Target, a lipocalin-like domain-containing protein from Cytophagales (possibly one domain of it): MTRLLFLLFGLALSAAQCEADVDPELSKLDGKWIMYKIGVGYPPPNGPTELVPTEKETLEIDAKERTLIRKVNGVVTESTKIEIGDHPKSSPNPRLALVFLESKTYSFLRIDETKGEISLYQKCPLEAELADGGTFYYKKQ

Starting nanobody: QVQLVESGGGLVQAGGSLRLSCAASGFTSKIYATYWYRQAPGKEREWVAAIIHIGGRTEYADSVKGRFTISRDNAKNTVYLQMNSLKPEDTAVYYCYVISTNFYWGQGTQVTVSA

Predicted complex (target, then binder):
């Protein structure tokens, strides 16, 4: 009985994984995004704390394929597989992160579905911790 | 690979001048802004000046207005901080902080102003 239950459970998990492979958090990122604001990572109390981008930067995210394409002025500057989840070094206060597989980096991610906005914290190597990183803000196109 | 190199620090007497440089290399995207910060021993890092890439807008902390000038040389991809009428309280390590597709700190350059 115990061995049969393991076999049936294993087969069911395999079938479910083949049919449903879109991460719910990643599906919120699906589509096209344009950068509209940059938050300074070490903001001065009495100086400029936010910047307006001088170049058109877009993200094209395909949640089903788990891919991200970054363009600057229409030119591809990054094409990568992506993953989403809590970053291991964010314990004990878990933070949602977007992992860029080709560069082996991550960004902490915030999603505001009501405003159609996301933010990506400055990229960090997977084994590093962030200090004084800035934030890049995008809106849905 | 991205590198930021500060230079031009040193020892100077009060009332003197120094010109700091922040030379950027290896950037594949445009720089949005460059900030200068400074940190004296036992004190918090404080903002000094900023240059916003588009339009060349400059901003200064009140403590350095009229004495310090931030400027940029596009051809050399270098930002300068001209520091005039230096005072002992300007003694600190000066850091450039460059904002592009990521944010980068330089290693710092020591400025020491003697009485």
């Amino acid at each position: 009985m115990t061995r049969l239950l393991f076999l049936l459970f294993g087969l069911a998990l395999s079938a479910a994984q083949c049919e449903a492979d879109v991460d719910p958090e990643l599906s919120k990122l699906d589509g096209k995004w344009i950068m509209y604001k940059i938050g300074v990572g070490y903001p001065p109390p009495n100086g400029p704390t936010e910047l307006v981008p001088t170049e058109k930067e877009t993200l094209e995210i395909d949640a089903k394929e788990r891919t991200l394409i970054r363009k600057v002025n229409g030119v591809v500057t990054e094409s990568t597989k992506i993953e989403i989840g809590d970053h291991p070094k964010s314990s004990p206060n878990p933070r949602l992160a977007l992992v860029f597989l080709e560069s082996k980096t991550y960004s902490f991610l915030r999603i505001d579905e009501t405003k159609g906005e996301i933010s990506l914290y400055q990229k960090c190597p997977l084994e590093a911790e962030l200090a004084d990183g800035g934030t890049f803000y995008y809106k849905k196109q | 690979q991205v590198q930021l190199v500060e230079s031009g620090g040193g020892l100077v007497q009060a009332g003197g001048s120094l010109r700091l440089s922040c030379a950027a290399s290896g950037f594949t995207s445009k720089i949005y802004a460059t900030y200068w910060y400074r940190q004296a021993p036992g004190k918090e890092r404080e903002w000094v000046a900023a240059i916003i890439h588009i339009g060349g807008r400059t901003e200064y902390a009140d403590s350095v207005k009229g004495r310090f000038t931030i400027s940029r040389d596009n051809a050399k991809n270098t930002v300068y901080l001209q520091m005039n009428s230096l005072k002992p309280e300007d003694t600190a390590v000066y850091y450039c902080y460059v904002i592009s597709t990521n944010f980068y700190w330089g290693q710092g350059t020591q400025v020491t102003v003697s009485a």

The site centers on a proline- and glycine-rich target loop running from V40 to E55, along with nearby I38, Q122, G134 and F136. The nanobody meets it with all three CDRs and several framework residues. Numbering is sequential along each chain, with no antibody scheme applied. All structures and binding outcomes here are computed, and none comes from an assay.

Each variant is compared with the template, meaning the best design so far. Mutations are always in the nanobody, and target residues are identified as such.

## Variant 1: A50Y/I54Y

In CDR2, A50 rests on target P48 and I54 on target T54. Replacing both with tyrosine is predicted to weaken binding. The variant has no reliable pose, so its contacts are unknown. A ring may be too large for the space beside target P48, but either mutation could be responsible.

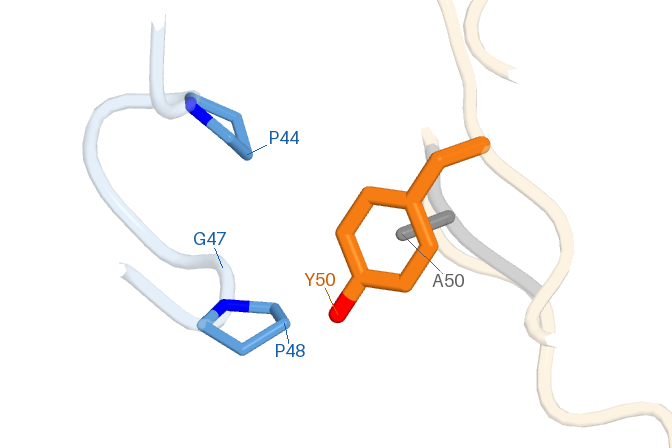
A50Y near target P44, G47 and P48, with the old side chain gray, the new one orange and target residues blue, as in all the close-ups. Here and below, any dashes link polar atoms that lie close in one sampled model; the discussion ignores those that don't recur across predictions.

## Variant 2: Y35N

Y35 in CDR1 lies against target V40, P44 and P48 and hydrogen bonds to the P48 backbone. With asparagine here, the nanobody is predicted to bind much more weakly. No convincing placement emerges. Asparagine can form hydrogen bonds, but it probably lacks the reach and the flat surface that suit tyrosine to these prolines.

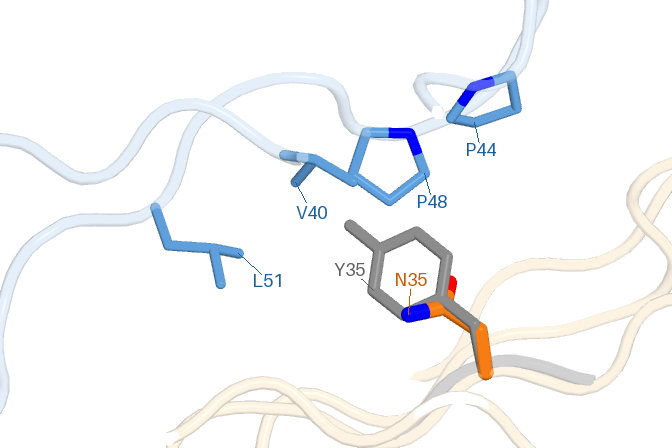
Y35N laid onto the template's pose, with target V40, P44, P48 and L51.

## Variant 3: Y35V

This time valine replaces the tyrosine that spans target V40, P44 and P48. It is expected to hurt badly, and the pose is again uncertain. Since a short polar residue and a short hydrophobic one fare alike, the position seems to need tyrosine's size, its hydroxyl, or both.

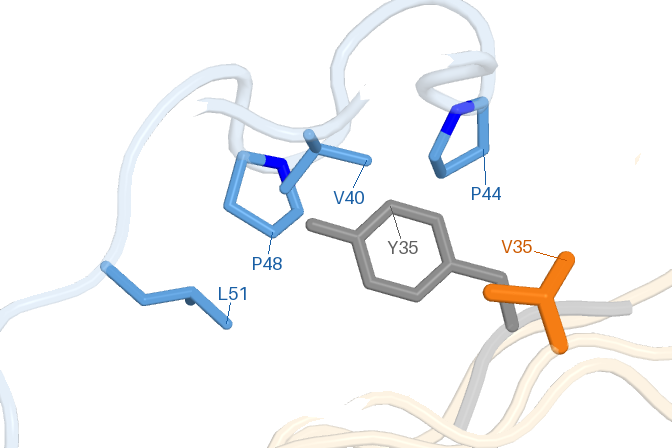
Y35V beside target V40, P44, P48 and L51.

## Variant 4: Y32D/H53Y

Y32 in CDR1 touches target I38, P53 and T54, while H53 in CDR2 has no consistent partner. The pair is predicted to strengthen binding greatly and becomes the template.

D32 still meets target I38 and T54, and now hydrogen bonds to both the backbone and side chain of T54. Y53 also leans on that threonine, while nanobody I52 and I54 pick up target L51 and V52, respectively. A carboxylate is a good acceptor for a backbone NH and a threonine hydroxyl, which may anchor this end of the loop. Neither mutation is tested alone, so the gain belongs to the pair.

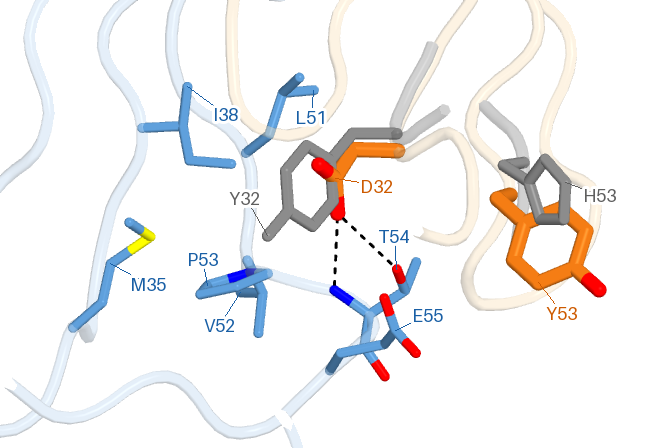
Y32D/H53Y near target I38 and the stretch from L51 to E55.

## Variant 5: S29A/F103R

S29 in CDR1 only grazes target E55 and V72, whereas F103 in CDR3 sits on target I38, Q122, G134 and F136. Predicted binding is far weaker with these two mutations, and no dependable pose is found. The likelier cause is the arginine, which brings a charge to a largely nonpolar patch, though S29A cannot be excluded.

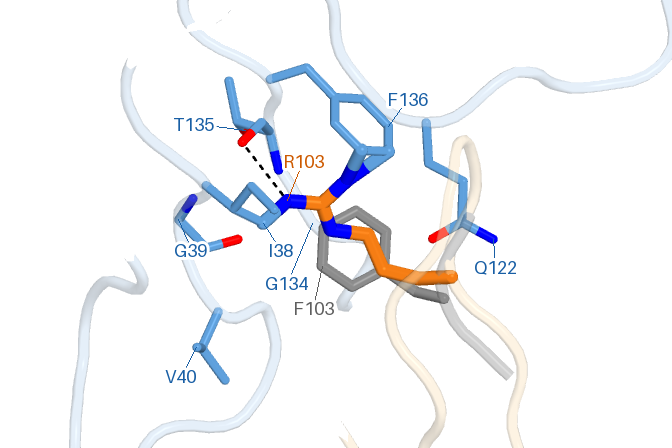
F103R with target I38, V40, Q122, G134 and F136.

## Variant 6: A33W

A33 in CDR1 puts its methyl group against target L51. Tryptophan is expected to hurt severely. The complex cannot be modelled with confidence, and a reasonable guess is that the loop lies too close here to admit an indole.

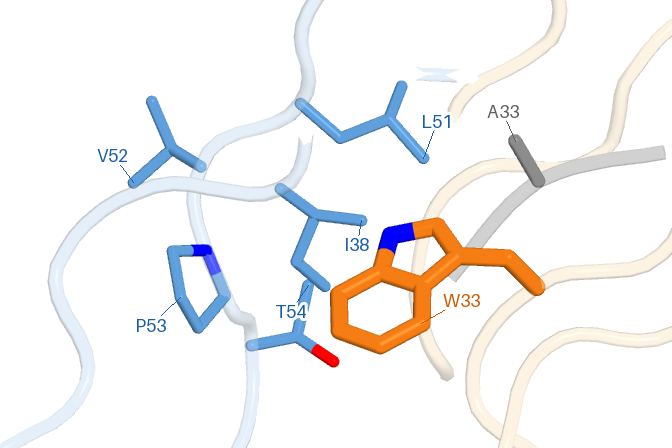
A33W beside target I38, L51, V52, P53 and T54.

## Variant 7: I54S

I54 in CDR2 now contacts target V52 and T54. Serine leaves predicted binding about the same, so the template stays. S54 just brushes target V52, P53 and T54, and nanobody Y53 loses its contact with T54. These contacts apparently contribute little, a reminder that a residue can touch the target without being needed.

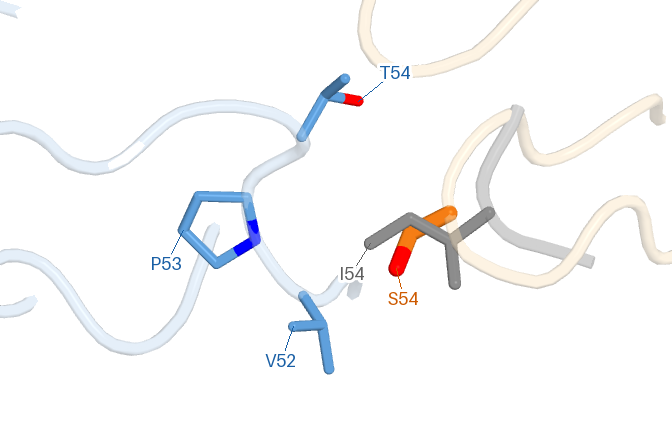
I54S next to target V52, P53 and T54.

## Variant 8: I31V/Y97S

I31 in CDR1 makes only a glancing contact with target T54, and Y97 in CDR3 hydrogen bonds to the backbone of target G41. This variant is predicted to bind much more weakly.

V31 behaves like the isoleucine, but S97 has no stable contact, and framework W47 loses target N46. Serine keeps a hydroxyl yet presumably cannot carry it as far as the loop, making Y97S the stronger suspect.

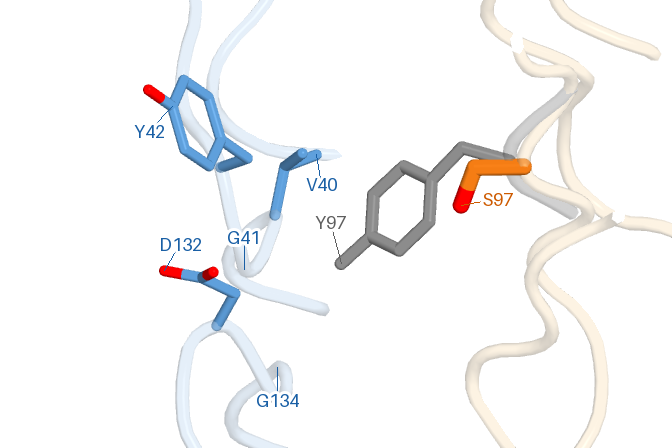
Y97S with target V40, G41, Y42, D132 and G134.

## Variant 9: F103V

Valine alone replaces the ring that covers target I38, Q122, G134 and F136. The mutation is predicted to weaken binding sharply.

V103 touches target Q122 and G133 and forms a backbone hydrogen bond to Q122, but no longer reaches I38, G134 or F136. Nanobody Y53 loses target T54, and Y97 gains a bond to the target D132 backbone. Being hydrophobic is evidently insufficient: the side chain seems to need enough area to cover the patch.

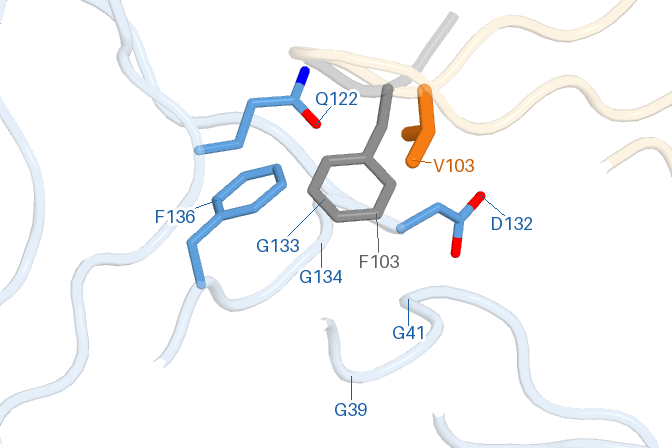
F103V near target Q122, G133, G134 and F136.

## Variant 10: D32F

D32 touches target I38 and T54 and hydrogen bonds to the latter. Phenylalanine is expected to hurt a great deal. It keeps only the I38 contact, while nanobody Y53 and I54 lose target T54 and V52, respectively. This single mutation supports the idea that aspartate's polar grip on T54 matters and helps seat CDR2 as well.

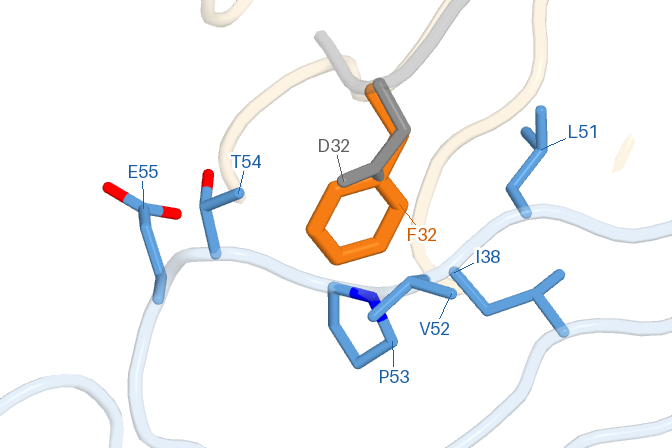
D32F beside target I38, V52, P53 and T54.

## Variant 11: I54R/S100D

I54 rests on target V52 and T54, and S100 in CDR3 skims target F136. Together the mutations are predicted to weaken binding.

R54 keeps target V52 and hydrogen bonds to the P53 backbone, while D100 lies loosely near target I38 and F136. Nanobody K30 gains contact with target T54, but D32 and Y53 stop packing against it. That rearrangement could be the cost, as could a charge beside nonpolar residues. The contacts do not settle it.

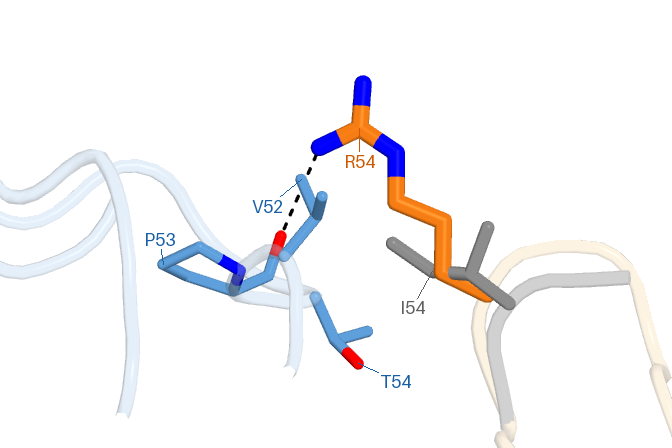
I54R with target V52, P53 and T54.

## Variant 12: S29R

S29 sits at the rim of the site, scarcely reaching target E55 and V72. With arginine, the nanobody is predicted to bind more tightly, and this is the new template.

R29 lies along target M35, E55 and V72 and forms a salt bridge with E57. Nanobody T28 now meets target T77, K30 meets T54, and the I31 backbone hydrogen bonds to T54, although D32 and Y53 pack less against it. Arginine seems to fit this rim twice over, offering an aliphatic stem to the nonpolar residues and a positive tip to the acidic ones.

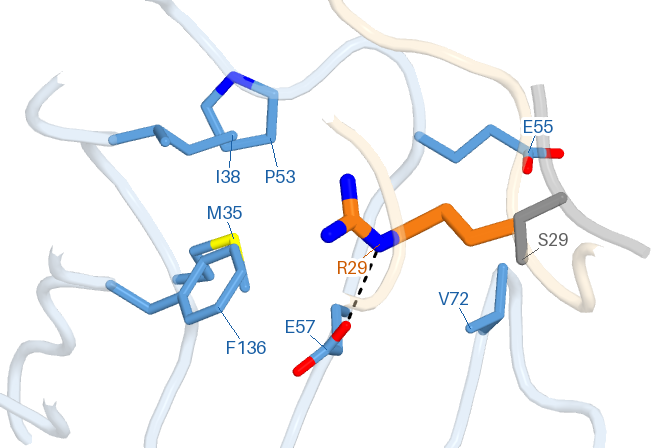
S29R among target M35, E55, E57 and V72.

## Variant 13: S100T/F103Y

S100 is at the edge of target F136, and F103 occupies the patch formed by target I38, Q122, G134 and F136. These conservative mutations are expected to hurt.

T100 remains marginal. Y103 shifts to target L130, D132 and G133, keeping only Q122 of its old partners. Nanobody R29 gains a salt bridge to target E55 but loses packing there and on M35, and T28 loses target T77. The added hydroxyl may drive the ring off its patch, though S100T is not tested separately.

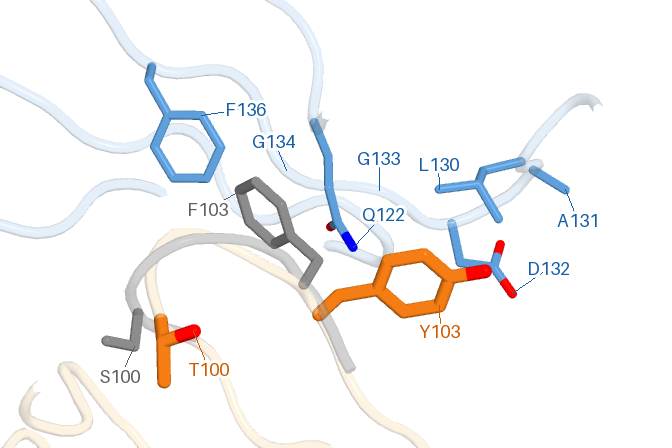
S100T/F103Y near target Q122, L130, D132, G133 and F136.

## Variant 14: I99P/N102H

In CDR3, I99 bridges target V40 and L51, while N102 touches target Q122 and K123 and hydrogen bonds to the K123 backbone. The variant is predicted to bind far more weakly.

P99 retains only target L51, and H102 hardly reaches Q122. Nanobody T28 and R29 also lose contacts, and new bonds from Y97 and W105 to target D132 do not compensate. Proline may distort CDR3, or the lost K123 bond may matter, or both.

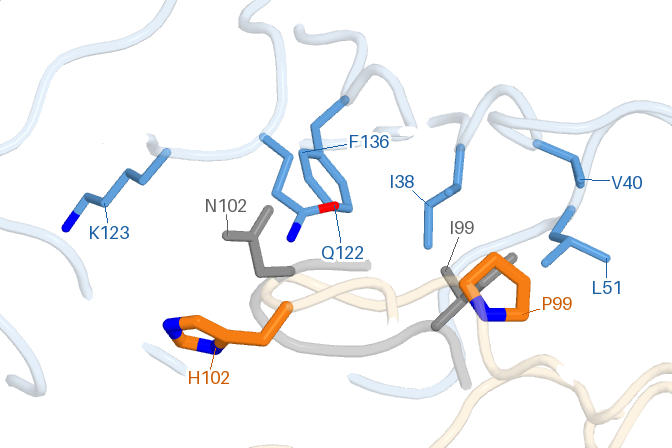
I99P/N102H with target V40, L51, Q122 and K123.

## Variant 15: Y97F/I99L

Y97 lies on target Y42 and hydrogen bonds to the backbone of G41 and Y42, and I99 contacts target V40 and L51. Although chemically modest, the pair is predicted to weaken binding greatly.

F97 cannot make those bonds and moves to target G133. L99 trades target V40 for I38, and nanobody A33 loses target L51. Alongside Y97S, this suggests that position 97 needs both the ring's reach and the hydroxyl, though each test includes a second mutation.

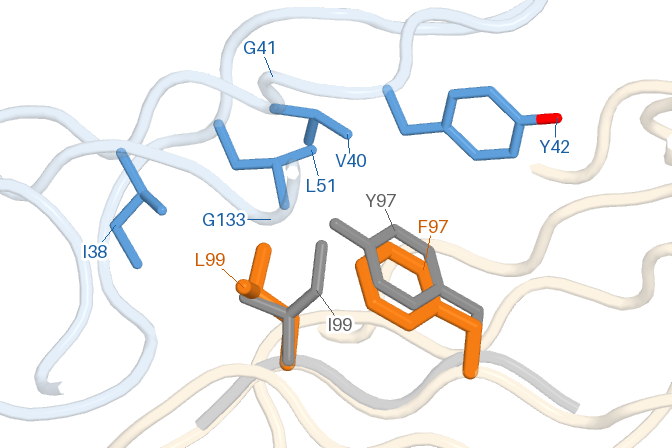
Y97F/I99L near target I38, V40, G41, Y42, L51 and G133.

## Variant 16: G55D/T101D

G55 in CDR2 has no lasting target contact, and T101 in CDR3 only brushes target F136. The two aspartates are expected to help, and both are carried into the template.

Neither adds a contact, and nanobody Y97 even loses its bond to the target Y42 backbone. The contacts do not explain the gain. Overall charge or loop conformation might be involved.

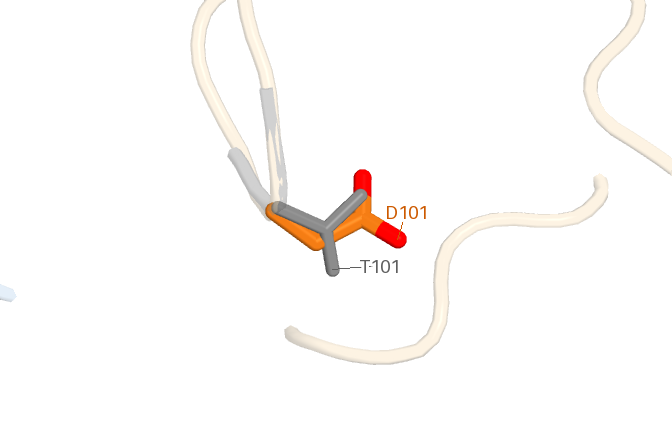
T101D, with no target residue close enough to be drawn.

## Variant 17: D32G/Y35F

D32 touches target I38 and hydrogen bonds to T54, while Y35 covers target V40, P44 and P48 and bonds to the P48 backbone. Predicted binding is much weaker for this variant.

F35 preserves the packing without the hydrogen bond, and G32 is barely in contact with target T54. Nanobody I31 and N102 also lose their bonds to target T54 and K123. The loss of polar anchors is the likely cause, but the tyrosine hydroxyl's share cannot be separated from the aspartate's.

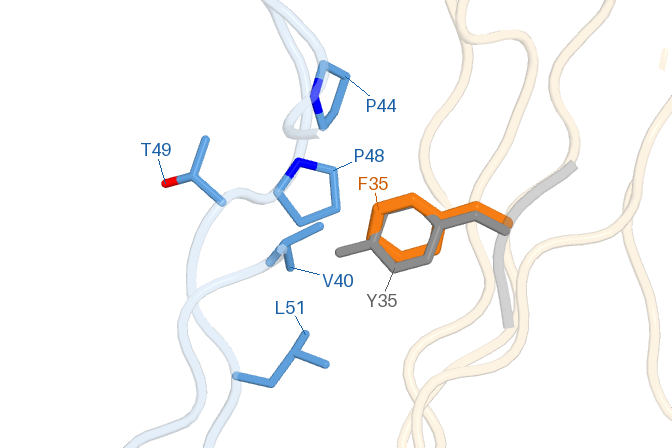
Y35F against target V40, P44, P48, T49 and L51.

## Variant 18: I31Y/F103H

I31 bonds to target T54 through its backbone, and F103 rests on target I38, Q122, G134 and F136. These mutations are expected to hurt substantially.

Y31 keeps the backbone bond. H103 stays on target G134 and F136 and bonds to Q122 through its backbone, but loses I38. A smaller, more polar ring probably covers the patch less well, in line with the other replacements at 103, although I31Y may contribute.

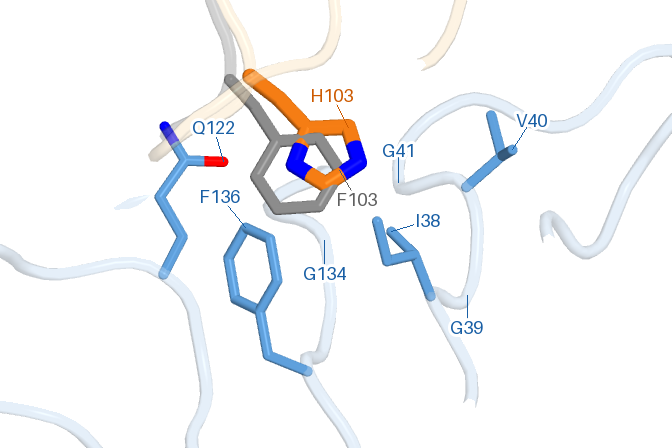
F103H with target I38, V40, Q122, G134 and F136.

## The final design

The best design is variant 16, carrying S29R/Y32D/H53Y/G55D/T101D. It is predicted to bind much more tightly than the starting nanobody, and its interface is modelled with confidence.

Final sequence: QVQLVESGGGLVQAGGSLRLSCAASGFTRKIDATYWYRQAPGKEREWVAAIIYIDGRTEYADSVKGRFTISRDNAKNTVYLQMNSLKPEDTAVYYCYVISDNFYWGQGTQVTVSA

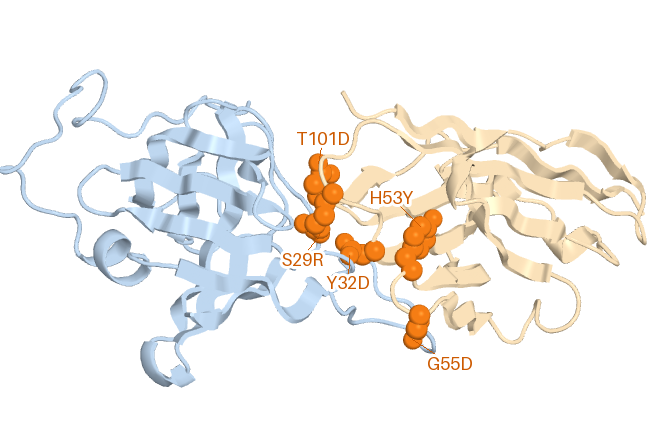
The final complex, with the target pale blue, the nanobody pale orange and side chains that differ from the start as orange spheres.

## What this target wants

The predictions favor long aromatic side chains that meet the target's loop with both surface and backbone hydrogen bonds. Y35 covers target V40, P44 and P48, and Y97 reaches the target G41 backbone. Framework Y37, R45 and W105 surround target Y42, and W47 lies along the loop from P44 to P48, though none of these framework residues is varied.

The patch at target I38, G134 and F136 favors phenylalanine at 103, as every variant replacing it is predicted to bind more weakly. Target T54 favors aspartate at 32, and the acidic rim around target E57 favors arginine at 29. Position 33 appears to need a small residue. With less certainty, the same holds at 50, and I99 and N102 look worth keeping. Position 54 tolerates serine, and the aspartates at 55 and 101 are favored as a pair for reasons that remain unclear.

The main things to avoid are shortening the central aromatics, adding bulk where the target loop lies close, and removing hydrogen bonds to its backbone, even through substitutions that look conservative.